# Shaping a minibinder against a pirin family protein

## The starting design and how it sits

The starting design is a helical minibinder of 81 residues, set against a pirin family protein from Dielma fastidiosa. The structures and outcomes described here come from a computer model and remain untested predictions.

Target sequence: MIKKIDHQLMGRFHNSWLNTYYHFSFGDYYDAEKMHYGMLRVVNDDTIQPLSGFDLHSHKNMEILTYVVQGECTHRDNDREQTLKRGMMQLMSAGTGIAHSEVNMQDSLLRMIQIWIYPNELDLTPDYQLAALPWHERYNRWLLLASQRDEAPLHLHQDMNIYACELSDAAEIELKVMPLRQVYLVVLEGRVRIEDMLFDAHDGAGIDESTRLKAASWAHVLMFEMAKL

Starting binder: MTAKEALEIVKEYRERGASPEEIHEVQRQAILELIKQMESPEGASDEELKEIVKAINILQKELLSLLGDKLEEVYKSFLDN

A model of the two together, with the target as the first chain:
């Protein structure tokens, strides 16, 4: 089955510095049918104005990833600072607790995807990881960014595999779903076709059967592969 | 239901030779119920939350073991694309 999550029907938040799409219930947005997808709890598609961002705030017992689509994110934790650029993914394993900030220090828009995944163990030692793989490694192929496997670029503390792909115009790629598994797909940029359904930028898709993605134009996507719930 | 009850229910289905589909459905329901408890601040201590998360992880690991080498095939197919 392929279920379209139309971005026009998502929860939205907008103020002077932030525009966001909520794929799942978050903040003041509540939809009983969109609490999570498997162990994937949050997918927030944030656009942040120049010289703005999330001030220092805390998390506990959550696996938090940030994927930068456009611009640059300045991340700070304690006395550490890190710049995240297009195509980079950071994993913060909050564990016993972490306080951090995320700010757009540039003169142009920042667009990033904030991802929360339930951990497979509480009270882990707080940790940060960064995947800064060359952009071209996702060209017309699935690039693994995170997995619970030790050899993954980001070691995630949950049974979930995260991939990115850039599809050239009219390119196709197989999306394989094994028995007892499911996929959440996020169309970041461009447009894809799956069977007779068209997906625009910001759309999500729940997929529990193997299929093929066809770029209806150039496209950039994230794929989350996990246990079927 | 408690974390112990969730694990026992699934164990009972396995011991009576339930089909993989039946075991998956019981695991799915148990995990979903445990997630609801994990998201509810009412009535759950820190120790209860740890047991809930541990139970979810146990149930997911058992499901992965049913897939065996098939999950490795998925990783390999993505690496080859």
């Amino acid at each position: 089955m392929i279920k379209k999550i139309d971005h026009q029907l998502m929860g939205r938040f907008h103020n002077s510095w932030l525009n966001t799409y909520y794929h799942f219930s978050f903040g003041d947005y509540y939809d009983a049918e969109k609490m999570h997808y498997g162990m994937l709890r949050v997918v927030n598609d944030d656009t942040i104005q120049p010289l703005s961002g999330f001030d220092l705030h805390s998390h506990k017992n959550m696996e938090i990833l940030t994927y930068v689509v456009q611009g640059e994110c300045t991340h700070r934790d304690n006395d550490r600072e890190q710049t995240l650029k297009r195509g980079m993914m950071q994993l913060m394993s909050a564990g016993t607790g972490i306080a951090h900030s995320e700010v757009n220090m540039q003169d142009s828009l920042l667009r990033m995807i904030q991802i929360w995944i339930y951990p497979n163990e509480l009270d882990l030692t707080p940790d940060y990881q960064l995947a800064a793989l060359p952009w071209h490694e996702r060209y017309n192929r699935w690039l693994l960014l995170a997995s619970q496997r030790d050899e993954a670029p980001l070691h995630l503390h949950q049974d979930m595999n995260i991939y990115a792909c850039e599809l050239s115009d009219a390119a196709e790629i197989e999306l394989k779903v094994m028995p007892l598994r499911q996929v959440y797909l996020v169309v970041l940029e461009g447009r894809v076709r799956i069977e007779d359904m068209l997906f625009d930028a910001h759309d999500g898709a729940g997929i529990d059967e193997s299929t093929r993605l066809k770029a209806a134009s150039w496209a950039h996507v994230l794929m989350f592969e996990m246990a079927k719930l | 239901m408690t974390a112990k009850e969730a694990l026992e229910i699934v164990k009972e289905y396995r011991e009576r030779g339930a089909s993989p589909e039946e075991i998956h459905e019981v695991q799915r329901q148990a995990i979903l119920e445990l997630i609801k408890q994990m998201e509810s601040p009412e009535g759950a201590s820190d120790e209860e939350l740890k047991e809930i998360v541990k139970a979810i992880n146990i149930l997911q690991k058992e499901l992965l073991s049913l897939l065996g080498d098939k999950l490795e095939e998925v990783y390999k197919s993505f690496l080859d694309n």

The binder's helix 2 lies against the target's H36, M39, Y118, L180 and L229. Helix 3 runs past the target's N120 to D123 loop and on to Q158 and D159. Helix 4 reaches the target's R149, M178 and a hydrophobic patch formed by W142, Y163 and M223.

Every mutation is in the binder. Each mutant is built on the running best and compared with it, beginning with the starting design.

## The hydrophobic patch and the middle of helix 3

What does F78→Y do, where the phenylalanine rests on the target's W142, Y163 and M223? The mutant scores above the start and becomes the running best. Tyrosine keeps those contacts and also meets the target's K176, hydrogen bonding to its backbone. The added hydroxyl probably supplies a polar anchor without sacrificing the ring's fit.

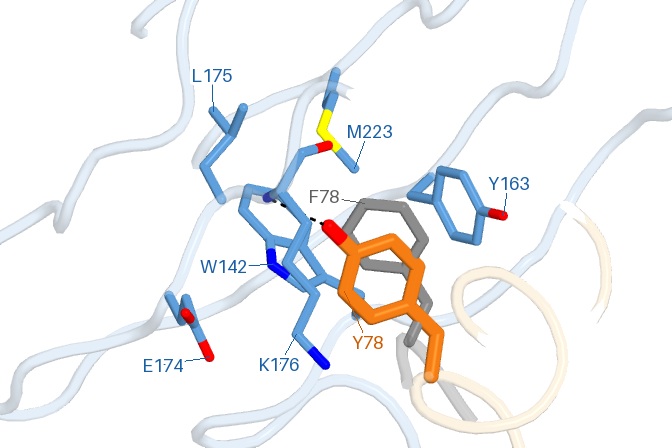
F78→Y beside the target's W142, Y163, K176 and M223, with the old side chain gray, the new one orange and target residues blue. Only one of the repeated predictions is pictured each time, with dashes for its possible hydrogen bonds; the text counts only contacts that most of the models share.

Next, what of Q60→L, which replaces a glutamine hydrogen bonded to the target's Q158? It scores above the running best and is carried forward. Leucine settles against the target's M39, suggesting that a nonpolar contact is worth more here than the hydrogen bond.

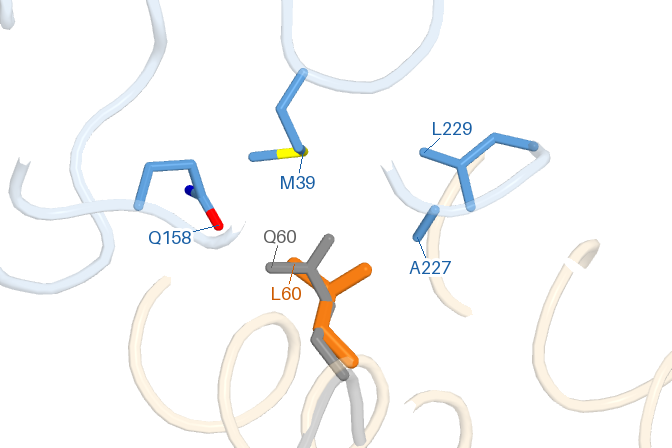
Q60→L with the target's M39, Q158, A227 and L229.

How does L60→S + E72→Q + S77→D fare? L60 touches the target's M39, E72 forms a salt bridge with its R149 while lying near E151, and S77 hydrogen bonds to its K176. This mutant scores far below the running best. S60 only grazes M39, and neither Q72 nor D77 holds a steady contact. Three interactions fade together, so no single mutation can be blamed.

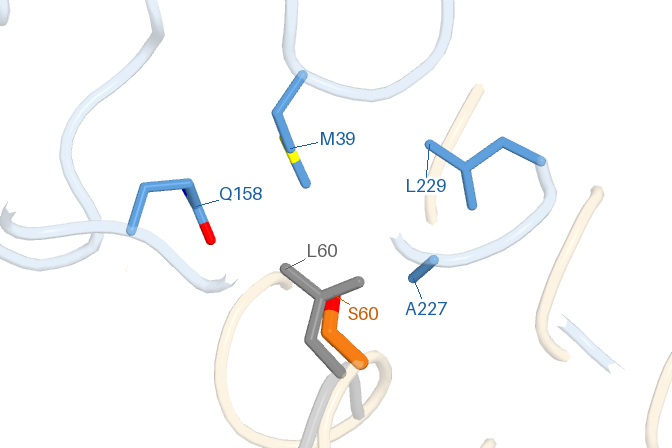
L60→S with the target's M39, Q158, A227 and L229.

## The ends of helices 3 and 4

What happens with L79→Y, where leucine touches the target's E151 and makes a backbone hydrogen bond with its R141? The mutant scores level with the running best and is not kept. Y79 moves onto the target's W142, Y163 and M223, but the binder's Y78 leaves Y163 for E174, and E72 and S77 lose their polar links. The gains and losses may simply cancel.

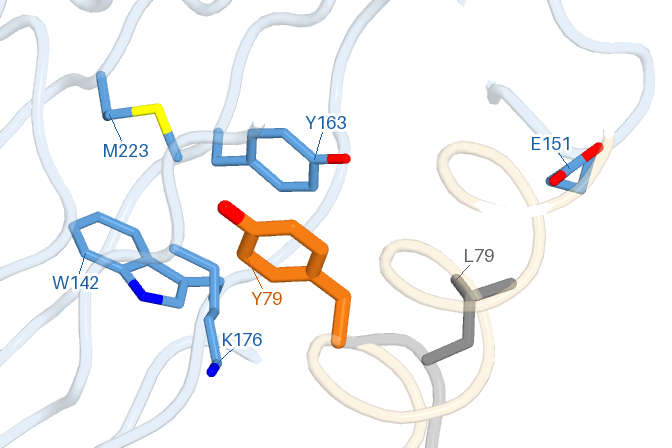
L79→Y with the target's W142, E151, Y163, K176 and M223.

And L63→M + L64→R + L79→Y? L63 brushes the target's L180, L64 brushes its D159 and R181, and L79 sits by its R141 and E151. The combination scores above the running best, and all three mutations are carried forward. M63 reaches the target's L229, and R64 forms a salt bridge with D159, despite the like charge of R181 nearby. Y79 covers the hydrophobic patch and bonds to the target's K176 backbone. Since L79→Y alone made no difference, the gain probably involves one or both helix 3 mutations, perhaps together with the tyrosine.

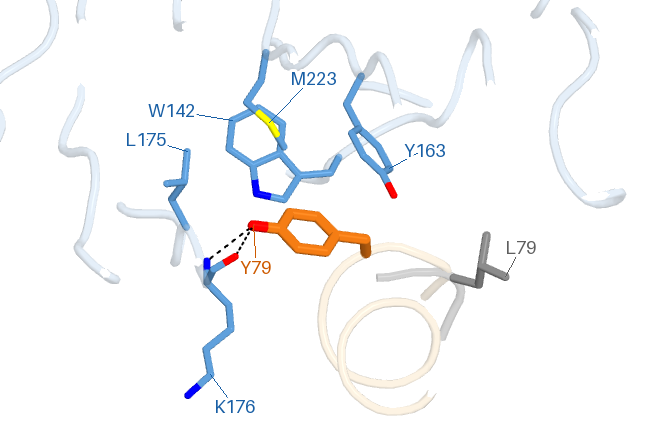
L79→Y with the target's W142, Y163, K176 and M223, the old binder laid onto the new pose.

What follows from L67→P, at a leucine lying against the target's L180 and R181? It scores below the running best. Proline makes no lasting contact, and the binder's neighbouring L66 loses the target's L180. Lacking a backbone NH, proline probably disturbs helix 3.

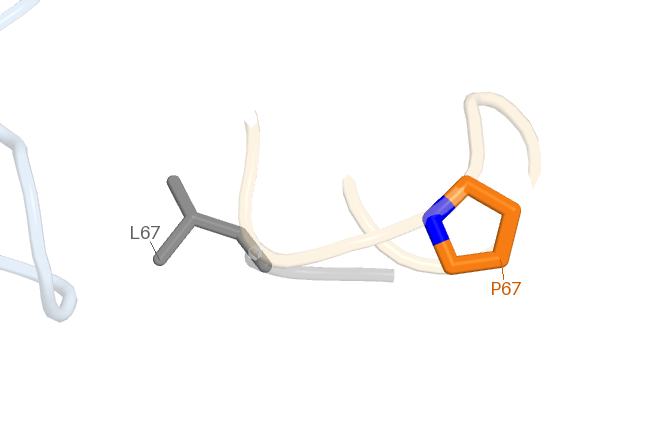
L67→P, with the old binder laid onto the new pose and no target residue close enough to draw.

Where does R64→H + Y79→H + D80→E lead? R64 pairs with the target's D159, Y79 covers the patch and bonds to its K176, and D80 now pairs with its R149, close to E151. The result scores below the running best. H64 keeps a hydrogen bond to D159, H79 leaves the patch for the target's L144, and E80 finds no steady partner. Losing the salt bridges, the aromatic cover or both could explain the drop.

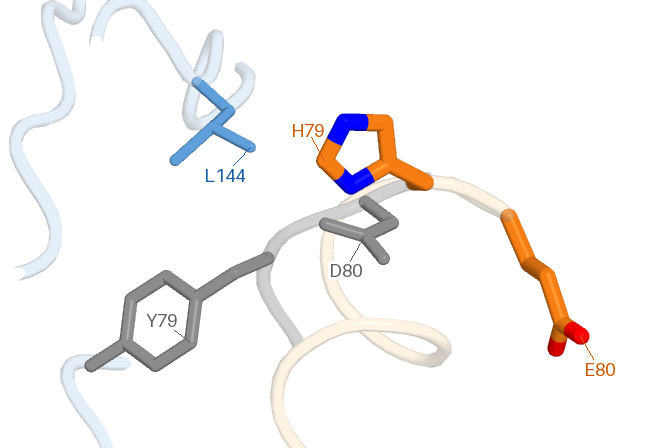
Y79→H and D80→E with the target's L144, the old binder laid onto the new pose.

## Helix 4 and the flanking helix 2

What comes of R28→N + L71→V + Y75→S? R28 touches the target's L229, and L71 its M178 and R181. Y75 lies against the target's R149 and E225 and hydrogen bonds to N161, R181 and E225. The mutant scores far below the running best. N28 still touches L229, but V71 loses its contacts and S75 has only a hydrogen bond to R149. The shorter helix 4 side chains probably cannot span the gap, though neither is tested alone.

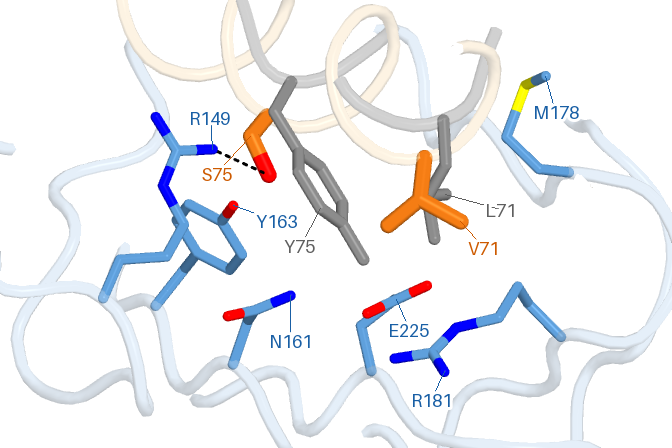
Y75→S and L71→V with the target's R149, N161, M178, R181 and E225.

How about E39→A + L71→V + V74→N? The binder's E39 forms a salt bridge with the target's R41 and a hydrogen bond with its Y118. L71 meets the target's M178 and R181, and V74 its K176 and M178. This set scores below the running best. A39 hardly reaches Y118, V71 retains only M178, and N74 has no regular contact. Both polar and nonpolar losses may contribute.

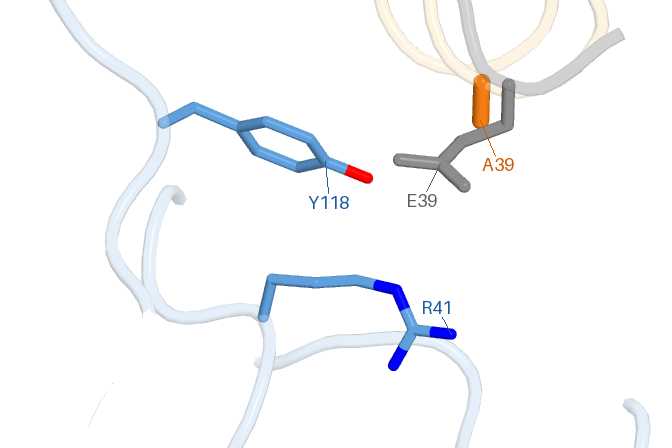
E39→A with the target's R41 and Y118.

What is the effect of E72→K + Y75→L + D80→Y? E72 sits near the target's like-charged E151, Y75 bonds to its N161, R181 and E225, and D80 pairs with its R149. The mutant scores below the running best. K72 skims R149, Y80 holds no contact, and L75 touches N161 and E225 without hydrogen bonding. This charged region plausibly needs the polar partners that were removed.

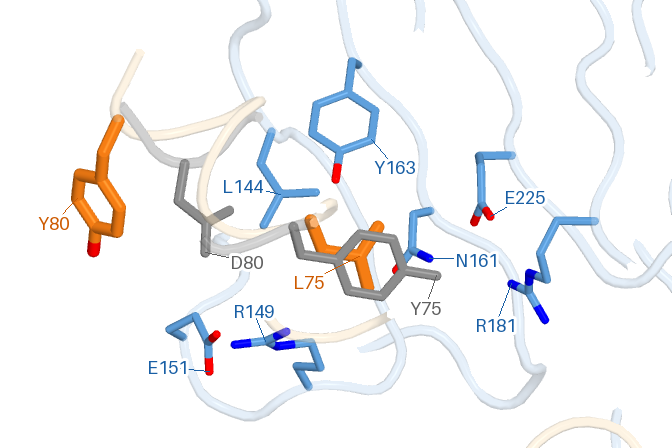
Y75→L and D80→Y with the target's R149, E151, N161, R181 and E225.

## Along helix 3

What does L67→E do to a position that touches the target's L180 and R181? It scores about even with the running best, which stays in place. Glutamate lies along the target's M178, P179 and L180 and hydrogen bonds to the L180 backbone. Set beside proline, this suggests that the site accepts varied chemistry if the side chain suits a helix and reaches the target's loop.

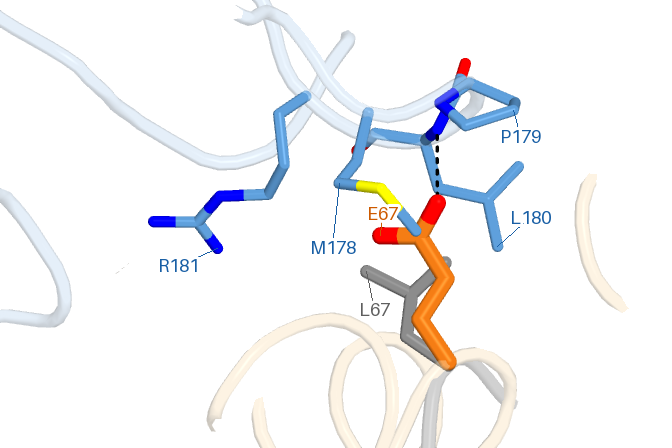
L67→E with the target's M178, P179, L180 and R181.

How does E39→L + L60→Y + Y78→L turn out? E39 bonds to the target's R41 and Y118, L60 rests on its M39, and Y78 lies against its E174 and K176. The trio scores far below the running best. L39 makes only glancing contacts, and L78 keeps just K176. Y60 adds the target's D159, A227 and L229, but the binder's N57 loses the target's N120. Crowding at position 60 is possible, although the other losses could be responsible.

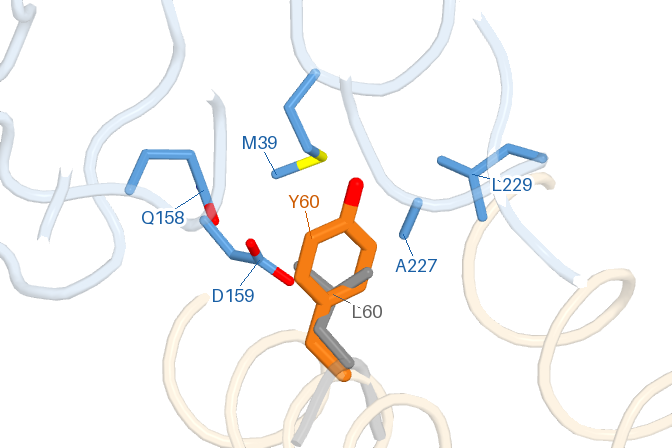
L60→Y with the target's M39, Q158, D159, A227 and L229.

What about I52→V, at an isoleucine with no steady target contact? The mutant scores much the same as the running best and is set aside. Valine also stays clear of the target, so removing one methyl group probably matters little.

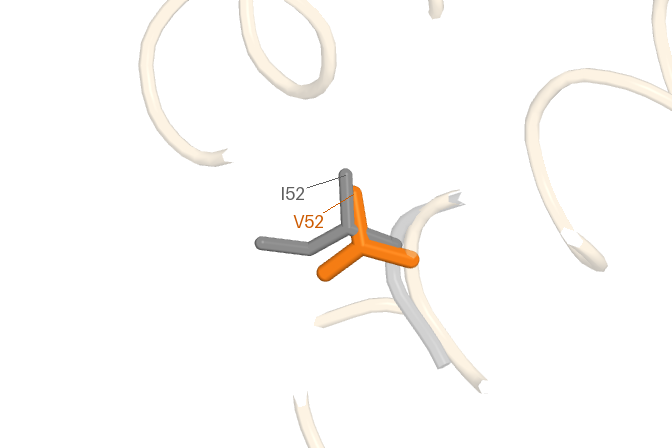
I52→V, with no target residue close enough to draw.

## The target's loops, patch and charged edge

What results from R28→H + V53→Q + Y79→F? R28 touches the target's L229, V53 nestles against its N120, E121 and L122, and Y79 covers the patch while bonding to its K176. The mutant scores far below the running best. H28 keeps L229, Q53 retains only L122, and F79 stays on the patch but loses K176. A poorer loop fit and the missing hydroxyl are both candidate causes.

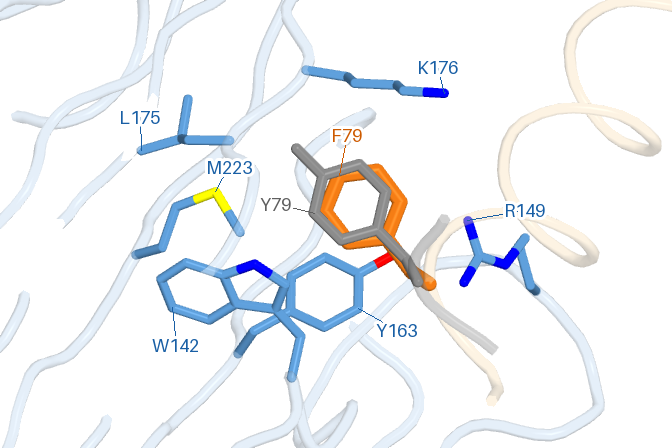
Y79→F with the target's W142, R149, Y163, K176 and M223.

What happens when E72→R reverses the charge next to the target's E151? It scores below the running best. Arginine finds no steady partner, and the binder's E39, L71 and V74 each lose a contact. Local contacts do not clearly explain this, though the target's nearby R149 may disfavor another positive charge.

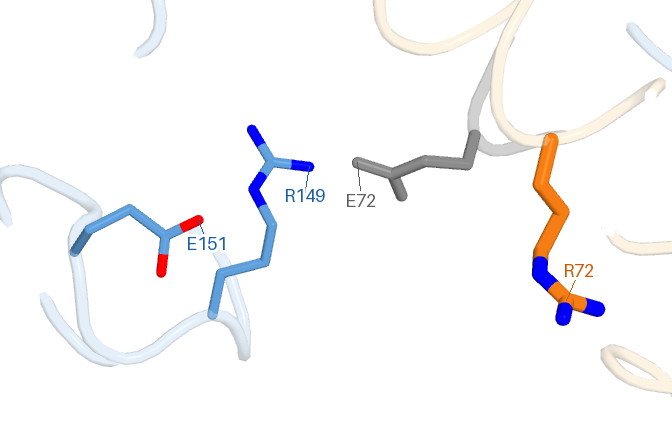
E72→R with the target's R149 and E151.

## What this target wants from a binder

The best design overall carries Q60→L + L63→M + L64→R + F78→Y + L79→Y. It scores far above the start, and its interface is predicted with confidence.

Final binder: MTAKEALEIVKEYRERGASPEEIHEVQRQAILELIKQMESPEGASDEELKEIVKAINILLKEMRSLLGDKLEEVYKSYYDN

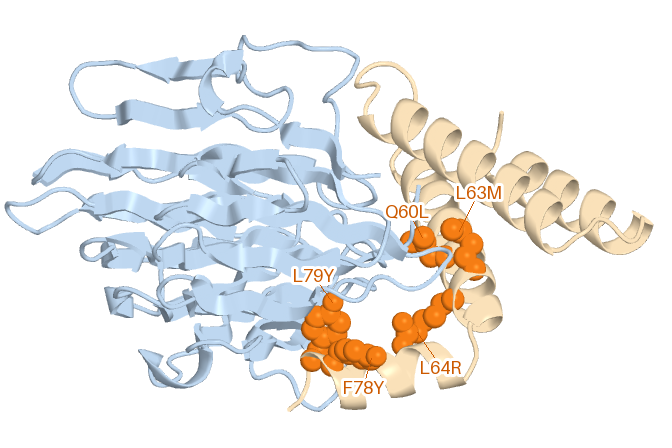
The final complex, with the target pale blue, the binder pale orange and side chains that differ from the start shown as orange spheres.

The clearest predicted preferences, each isolated by a single mutation, are tyrosine over phenylalanine at binder position 78 and leucine over glutamine at 60, facing the target's M39. As a group, the predictions also favor methionine at 63 for the target's L229, arginine at 64 for its D159, and tyrosine at 79 for its hydrophobic patch and K176 backbone.

Less directly, since these positions changed only in combinations, they favor keeping the binder's Y75 among the target's N161, R181 and E225, its nonpolar V53, L71 and V74 against the target's loops, and its acidic E39 and D80 opposite the target's R41 and R149.

Position 67 tolerates leucine or glutamate, and 52 isoleucine or valine. The predictions argue against proline at 67, arginine at 72, and combinations that shorten contacting side chains or strip away their hydrogen bonds and salt bridges.